# Designing a Nanobody for a Basic, Partly Greasy Helix-and-Strand Surface

How does a small protein grip a surface that is positively charged in one place, greasy in another, and edged by a strand with its backbone exposed? That is the problem posed by this site on a YraN family protein from Coriobacteriia. Basic side chains call for acidic or aromatic partners, greasy ones call for greasy partners, and the strand can pair with a binder's own backbone. One binding loop may have to meet all three demands within a few residues.

The binder is a nanobody, a single antibody domain with three variable loops (CDR1, CDR2 and CDR3) on a framework. Nothing here is measured: the structures are modelled, and each verdict on binding rests on a predicted interface score. Residues are numbered sequentially along each chain, not by an antibody scheme.

Target sequence: MADDLKTGDRMARAAMTTEPMAKKIAERYLASRGYEILARDWRCGGESVDIVAKDGDVAVLVDVAAGGGELGGEFAEVEAAADRLVRAAELFCDRFDIERGACRIDCLRFRLRDRDHATIRHYIGAGGVEPAC

Starting nanobody: QVQLVESGGGLVQSGDSLRLSCTASGRPVRFLYMGWYRQAPGKRRELVADILSDGNPNYADSVKGRFTISRDNTKDTVYLQMNSLKPEDTAVYYCNALDEEHLDLYWGKGTQVTVSS

Modelled complex:
Amino acid sequence: MADDLKTGDRMARAAMTTEPMAKKIAERYLASRGYEILARDWRCGGESVDIVAKDGDVAVLVDVAAGGGELGGEFAEVEAAADRLVRAAELFCDRFDIERGACRIDCLRFRLRDRDHATIRHYIGAGGVEPAC
Amino acid sequence: QVQLVESGGGLVQSGDSLRLSCTASGRPVRFLYMGWYRQAPGKRRELVADILSDGNPNYADSVKGRFTISRDNTKDTVYLQMNSLKPEDTAVYYCNALDEEHLDLYWGKGTQVTVSS
Repeated sequence: MADDLKTGDRMARAAMTTEPMAKKIAERYLASRGYEILARDWRCGGESVDIVAKDGDVAVLVDVAAGGGELGGEFAEVEAAADRLVRAAELFCDRFDIERGACRIDCLRFRLRDRDHATIRHYIGAGGVEPAC
Repeated sequence: QVQLVESGGGLVQSGDSLRLSCTASGRPVRFLYMGWYRQAPGKRRELVADILSDGNPNYADSVKGRFTISRDNTKDTVYLQMNSLKPEDTAVYYCNALDEEHLDLYWGKGTQVTVSS
């Protein structure tokens, strides 16, 4: 049925932690861990990044998602998301004259447990942006 | 598991004050990054104020100078003192807690604040 295919979507809409709220909570989470927020919804060359932050001397491009998907696919989804951000990281580093070794891609994933509760997974260095030698 | 219970909402007139409380159970509030959000009918939910574990507050521009967030770790409670209330402050106010150690995020059920002219 059409409603069966939308069951997960209805759960996400009813949940307190929606995608827009997840982005705002992600900023708060990063700030509480000592990150400095540099930009929101950064766009360059057809690329976009949900949050750009600084962790010490490292620039961090952060991809944020919230959903009720099964855990079994999350790692592959995170790798794919990080791969899509590699070009954004290159553009960011070029634009702001940042060494590639000083730039990192992270993913934050909010797994919806119920209406009022989500868990957070922080995948640090998901894209593996390595320094040029 | 954390539970959050808001209280202190009600019907007041423009210019009045209210104090909202959010009591946490299941985890001492000193381990939680706490905040207040609000949602008016037909509008998106927005951050009102939050307070870091070190006690540094942050406020939305629309409430700066009128609202004050504070925390009492001995009562596991976070407060939102709302002064000089305006009709545009009318909303359901939700407490939110981030347990960064266990990477859990919780919402309360909300308390209604209605400000009449």

In the starting model, CDR3 does most of the work. Binder Leu103 and Leu105 pair backbone to backbone with target Ile120 and Ala118, while their side chains meet greasy target residues. Binder Asp104, between them, hydrogen-bonds to target His117. Binder Tyr33 in CDR1 and Asp50 in CDR2 lie against target Arg28.

Each candidate below changes the current lead, which is the best design so far. Try to guess each answer before reading it.

## 1. Asp50 to Tyr, Leu103 to Trp, Asp104 to Gln

The first candidate makes one change in CDR2 and two in CDR3. Does it beat the starting design?

Prediction: It scores far below the start, which stays the current lead. Asp50 touched target Arg28, Leu103 touched target Tyr29 and Ile120, and Asp104 bonded to target His117. The model no longer places the new side chains reliably, so contacts cannot explain the drop. One possible factor is charge, since two acids leave a surface rich in basic residues.

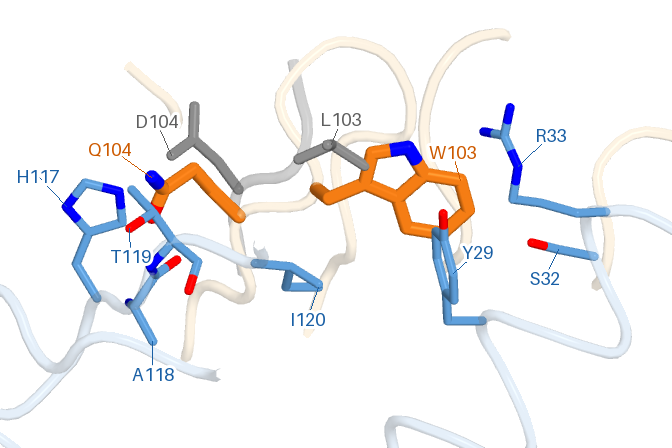
Leu103 to Trp and Asp104 to Gln, laid onto the earlier design's pose near target Tyr29, His117 and Ile120, with old side chains gray, new ones orange and target residues blue. Only one of the repeated predictions is pictured each time, with dashes for its possible hydrogen bonds; the text follows the consensus of the predictions, so the two can differ.

## 2. Asp104 to Glu

This candidate makes a single CDR3 change, keeping the acid but lengthening its side chain. Is the extra reach useful?

Prediction: The change is expected to hurt, and the lead is unchanged. Glu104 keeps the hydrogen bond to target His117 and also rests against it. Binder Glu100 gains a salt bridge with target Arg33. Away from the change, however, binder Arg45 and Tyr94 lose their contacts with target Met16. Those framework losses may outweigh the local gains.

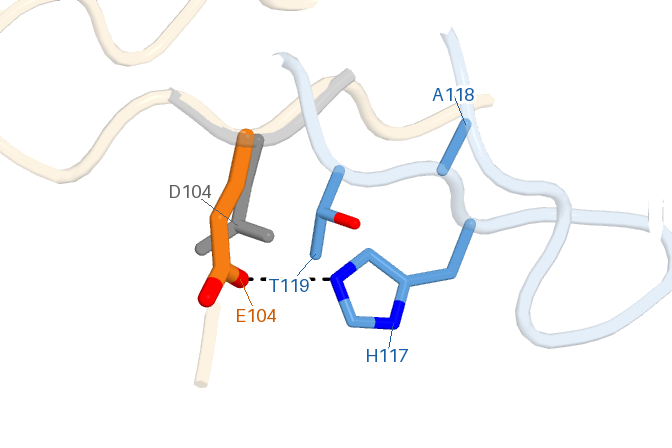
Asp104 to Glu beside target His117, Ala118 and Thr119.

## 3. Tyr33 to Glu, Glu100 to Thr, Leu103 to Ile

Here CDR1 gains an acid, while CDR3 loses one and swaps one greasy residue for another. Does the trade pay?

Prediction: This is expected to be a much weaker binder, so the start remains the lead. Tyr33 had rested on target Arg28 and Ser32, with its backbone bonded to Arg28. Glu100 had hydrogen-bonded to target Ser32, and Leu103 had covered target Tyr29 and Ile120. The new arrangement is not modelled with confidence, and the three effects cannot be separated. Even so, adding an acid near an arginine is evidently no guarantee of a better prediction.

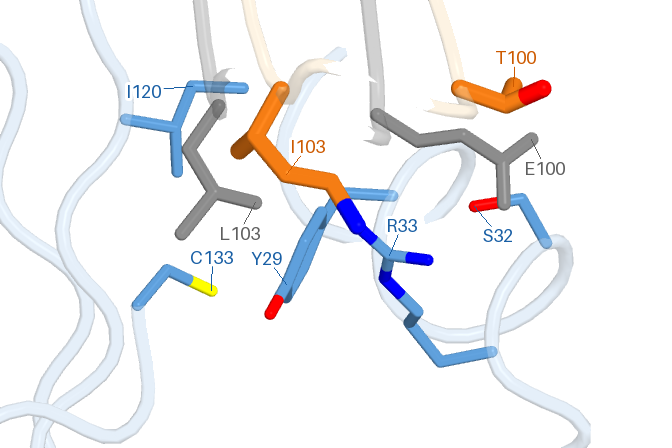
Leu103 to Ile and Glu100 to Thr near target Tyr29, Ser32, Arg33 and Ile120.

## 4. Asp50 to Ser, Leu98 to Pro, Leu103 to Gly

This candidate trims side chains in CDR2 and CDR3 and puts a proline in CDR3. Can the interface spare them?

Prediction: It is a far poorer predicted binder, and the lead holds. Asp50 had touched target Arg28, Leu98 had lain against target Tyr29, and Leu103 had touched both Tyr29 and target Ile120. No dependable pose emerges to show what replaces them. The likeliest cost is lost greasy surface, because glycine has no side chain to offer.

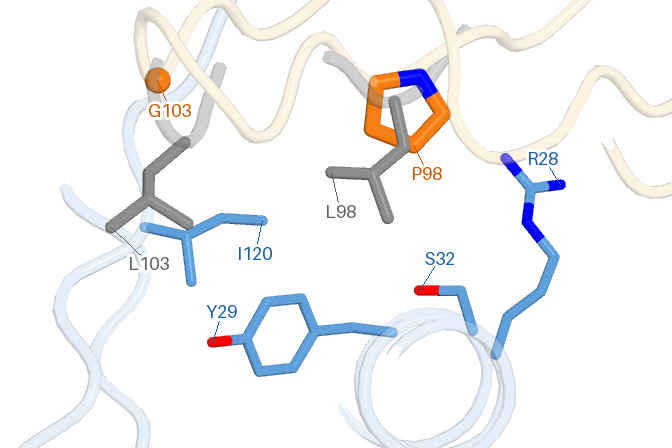
Leu103 to Gly and Leu98 to Pro, laid onto the earlier design's pose near target Arg28, Tyr29 and Ile120.

## 5. Leu98 to Met, Asp104 to Glu, Leu105 to Ile

All three changes fall in CDR3, and each keeps the general character of the residue it replaces. Are such mild swaps tolerated?

Prediction: The candidate scores below the current lead and is set aside. Met98 touches more of the target than Leu98 did, reaching Ile25, Arg28 and Ile120 as well as Tyr29. Glu104 keeps its bond to target His117 and adds contact with Thr119. Ile105 keeps its backbone pairing with target Ala118 but gives up Thr17 and Ile25. Binder Arg45 and Tyr94 again lose target Met16, as they did with Glu104 alone, which may be part of the cost.

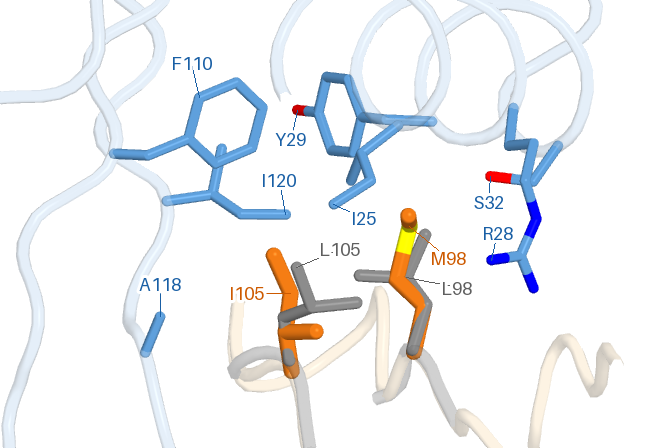
Leu105 to Ile and Leu98 to Met among target Ile25, Tyr29, Phe110, Ala118 and Ile120.

## 6. Tyr33 to Thr

A large aromatic residue in CDR1 becomes a small polar one. What happens when that bulk goes?

Prediction: The change is expected to help, and this design becomes the current lead. Tyr33 had lain against target Arg28 and Ser32; Thr33 only grazes Ser32. In exchange, three CDR2-side residues come into contact: binder Leu47 with target Lys24, Leu52 with Ser32, and Asn58 with Arg28. A smaller side chain probably lets this neighbouring surface settle closer, even though binder Asn96 loses its hydrogen bond to Arg28.

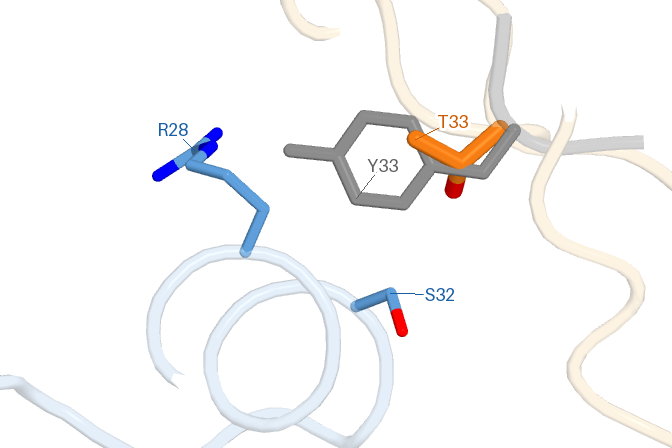
Tyr33 to Thr beside target Arg28 and Ser32.

## 7. Thr33 to Asn, Asp50 to Glu, Leu103 to Asn

Working from the Thr33 lead, this candidate changes one residue in each binding loop. Does a more polar set suit the site?

Prediction: It is expected to be a far weaker binder, so Thr33 stays in the lead. Asn33 touches target Ser32 as lightly as Thr33 did, and Glu50 preserves the salt bridge with target Arg28. The clear local difference is at 103, where Asn keeps the backbone pairing with target Ile120 but loses side-chain contact with Tyr29 and Ile120. A polar side chain is probably a poor substitute for leucine there, though the changes were not tested apart.

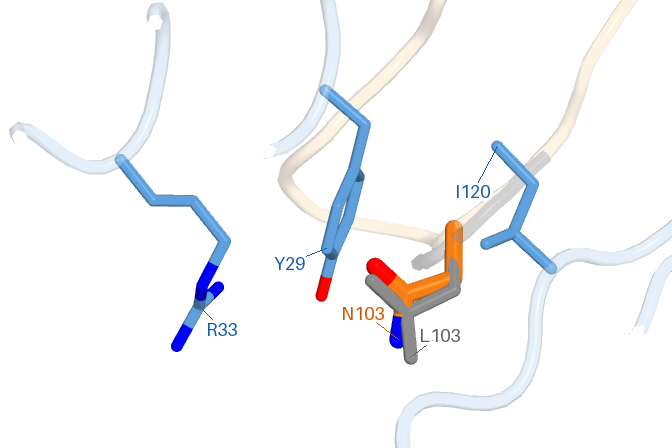
Leu103 to Asn near target Tyr29, Arg33 and Ile120.

## 8. Asp54 to Ser, Asn58 to Tyr, Asp104 to Glu

Two CDR2 changes join the Asp104 to Glu change already seen in candidates 2 and 5. Does the new setting matter?

Prediction: This candidate scores above the lead and replaces it. Position 54 has no steady target contact before or after. Tyr58 still rests on target Arg28, now with an aromatic ring, a group that often sits well against arginine. Glu104 keeps its bond to target His117 and reaches Thr119, while binder Leu105 gains contact with Ile120. Which change earns the credit is unresolved, but Glu104 is clearly not unfavorable in every background.

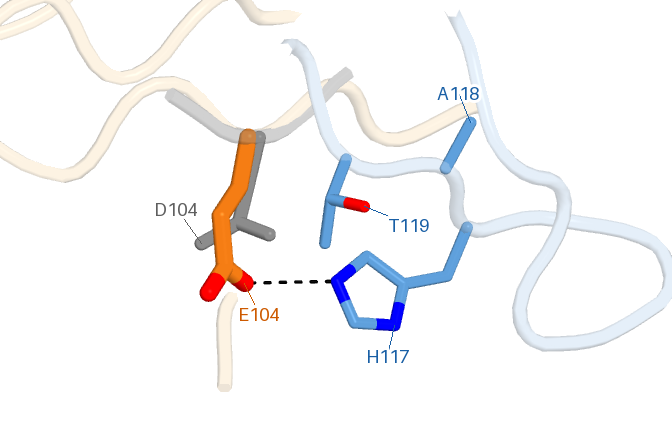
Asp104 to Glu beside target His117, Ala118 and Thr119.

## 9. Leu98 to Asp, Glu104 to Leu, Tyr106 to Phe

This CDR3 candidate puts an acid where there was grease, grease where there was an acid, and removes a hydroxyl group. Can the loop absorb that?

Prediction: The result is a far poorer predicted binder, and the lead carries on unchanged. Leu98 had rested on target Tyr29, while Glu104 and Tyr106 both met target His117. The new pose is too uncertain to read. A mismatch of polarity is a reasonable suspicion, since leucine cannot replace the hydrogen bond that Glu104 made.

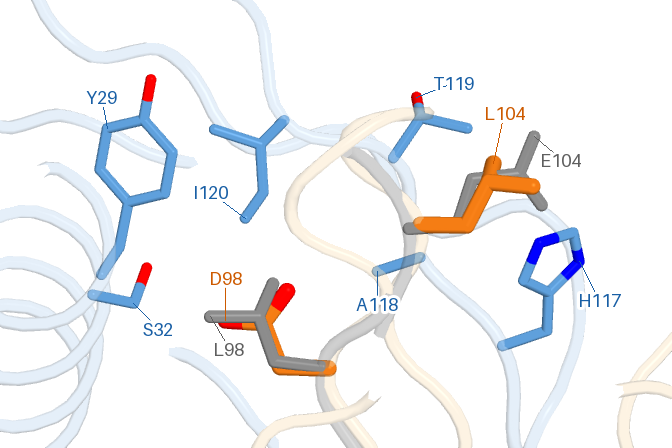
Glu104 to Leu and Leu98 to Asp, laid onto the earlier design's pose near target Tyr29, His117 and Thr119.

## 10. Asp50 to Tyr, Tyr58 to Arg, Tyr106 to Ser

In CDR2 an acid becomes aromatic and an aromatic becomes basic; in CDR3 a tyrosine shrinks to serine. How does the basic helix respond?

Prediction: The combination is expected to hurt badly, so the lead is kept. Tyr50 still touches target Arg28 but loses the salt bridge that Asp50 made. Arg58 has no steady contact, and Ser106 only skims target Asp116 and His117. The binder's first two residues gain contacts with His117, but Glu104 loses its bond there. Charge offers a likely reason: an acid is lost and a base added close to target Arg28.

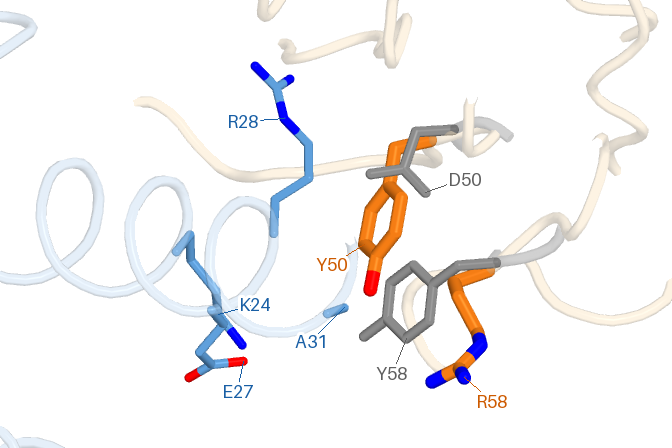
Asp50 to Tyr and Tyr58 to Arg near target Lys24, Glu27 and Arg28.

## 11. Phe31 to Tyr, Asn56 to Thr, Glu104 to His

The CDR1 and CDR2 positions changed here have no steady target contact in the lead; the CDR3 position does. Is this candidate an improvement?

Prediction: No, it falls far below the lead, which remains in place. Glu104 had bonded to target His117 and touched Thr119. With no trustworthy pose for the new version, the cause stays open. Losing the negative charge at 104 is one plausible contributor.

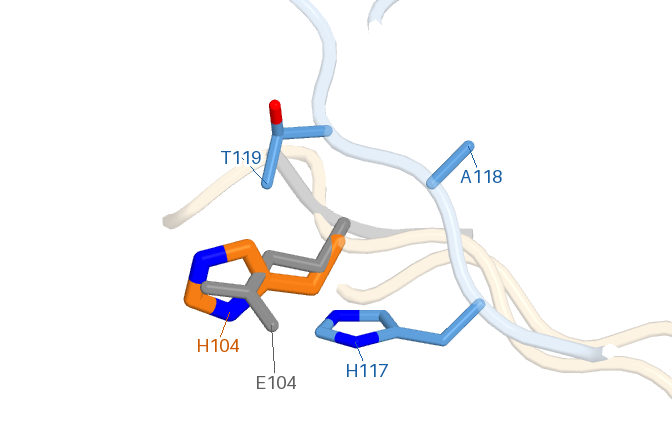
Glu104 to His, laid onto the earlier design's pose beside target His117, Ala118 and Thr119.

## 12. Leu52 to Pro, Leu98 to Trp, Leu103 to Ile

Three leucines, one in CDR2 and two in CDR3, give way to other nonpolar residues. Is greasiness alone enough?

Prediction: Apparently not: this is expected to be a much weaker binder, and the lead stands. Leu52 had touched target Ser32, and both Leu98 and Leu103 had rested on target Tyr29. The model cannot settle on a binding arrangement, so it does not show which swap does the damage. Side-chain size and shape may matter here as well as polarity.

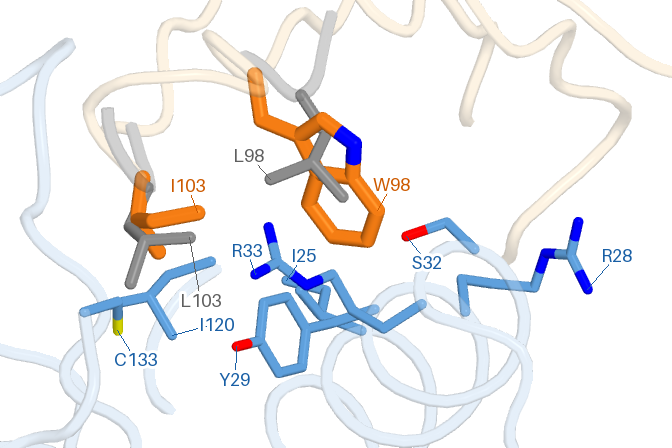
Leu103 to Ile and Leu98 to Trp near target Ile25, Tyr29, Ser32 and Ile120.

## 13. Tyr58 to Ala, Leu98 to Phe, Leu103 to Thr

This candidate removes a CDR2 ring, adds one in CDR3, and makes position 103 more polar. Do the gains cover the losses?

Prediction: It is a poorer predicted binder, so the lead does not move. Phe98 keeps target Tyr29 and adds Ile120. Thr103 keeps its backbone pairing with Ile120 and gains a side-chain hydrogen bond to that residue's backbone, but it lets go of Tyr29. Ala58 retains only slight contact with target Arg28. The loss of tyrosine's bulk at 58 may contribute.

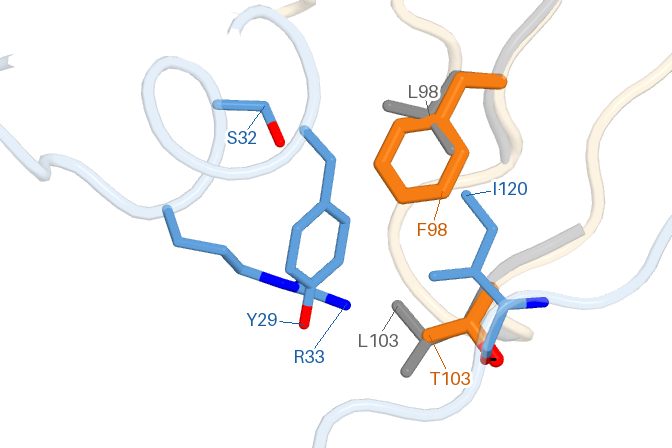
Leu103 to Thr and Leu98 to Phe near target Tyr29, Ser32 and Ile120.

## 14. Val29 to Leu, Thr33 to Met, Ser53 to Ile

Two CDR1 changes and one in CDR2 all increase greasy bulk. Does position 33 welcome a larger side chain again?

Prediction: This is expected to be a stronger binder, and it becomes the current lead. Positions 29 and 53 have no steady target contact before or after. Met33 rests on target Arg28 and Ser32, where Thr33 had touched Ser32 only lightly. Binder Arg45 and Tyr94 also gain contacts with target Met16, although a few contacts elsewhere disappear. Long, uncharged methionine probably covers more surface than threonine, but its share of the gain is not isolated.

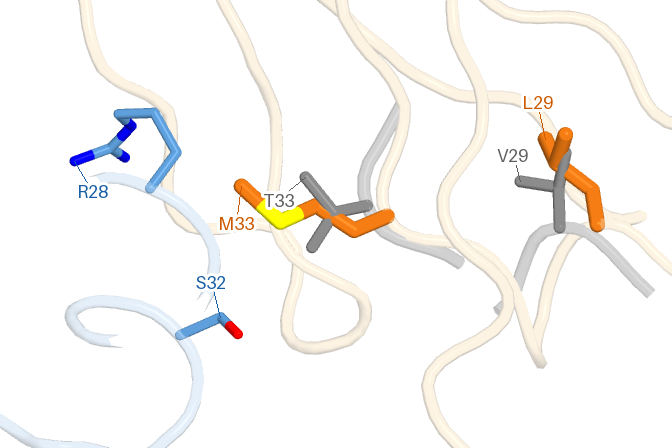
Thr33 to Met and Val29 to Leu near target Arg28 and Ser32.

## 15. Tyr58 to Gln, Leu98 to Met, Leu103 to Phe

One CDR2 ring is removed and one CDR3 ring is added, with a methionine nearby. Does this rearrangement suit the target?

Prediction: It scores far below the lead, which is retained. Gln58 still touches target Arg28, and Met98 adds Ile120 to its contact with Tyr29. Phe103 keeps the backbone pairing with Ile120 but trades Tyr29 for target Cys133. Elsewhere, Met33 loses Ser32 and Arg45 loses its bond to the backbone of Met16. The larger ring at 103 may fit less well than leucine.

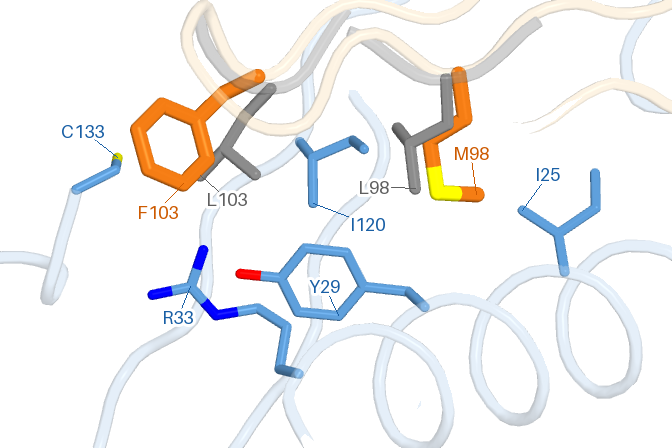
Leu103 to Phe and Leu98 to Met near target Ile25, Tyr29, Ile120 and Cys133.

## The best design and what this target wants

The best design is candidate 14, expected to be a far stronger binder than the start. It differs from it at six positions: Leu29, Met33, Ile53, Ser54, Tyr58 and Glu104.

Final nanobody: QVQLVESGGGLVQSGDSLRLSCTASGRPLRFLMMGWYRQAPGKRRELVADILISGNPYYADSVKGRFTISRDNTKDTVYLQMNSLKPEDTAVYYCNALDEEHLELYWGKGTQVTVSS

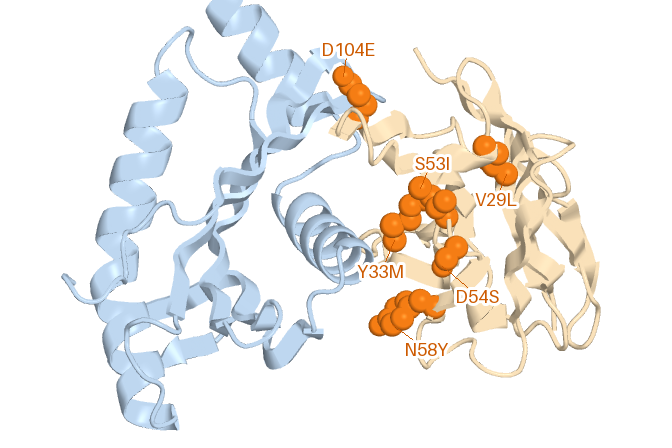
The whole final complex, with the target pale blue, the binder pale orange, and side chains that differ from the start shown as orange spheres.

The predictions favor a CDR3 that pairs with the target strand while placing the right side chains around it. Leucine at binder 103 is the safest choice: Trp, Ile, Gly, Asn, Thr and Phe all appear in losing candidates, though always alongside other changes. Asn, Thr and Phe even kept the backbone pairing, so that pairing alone does not seem sufficient. Leucine at 98 also survives every challenge, although Met and Phe there gained contacts, so their cost is unproven.

Position 104 favors an acid facing target His117. Gln, Leu and His occur only in candidates that fell far behind. Glu lost on its own in the starting design but belongs to a later winning combination, so its value depends on context.

Near target Arg28, the predictions favor keeping Asp50 and an aromatic Tyr58, and avoiding a basic residue at 58. Glu50 kept the salt bridge, so the case against it is weak. At 33, an uncharged side chain that leaves room for CDR2 looks best: Thr helped alone, and Met arrived with a further gain.

Above all, judge a change by the whole interface. Several candidates added contacts where they were changed and were still predicted to bind less well.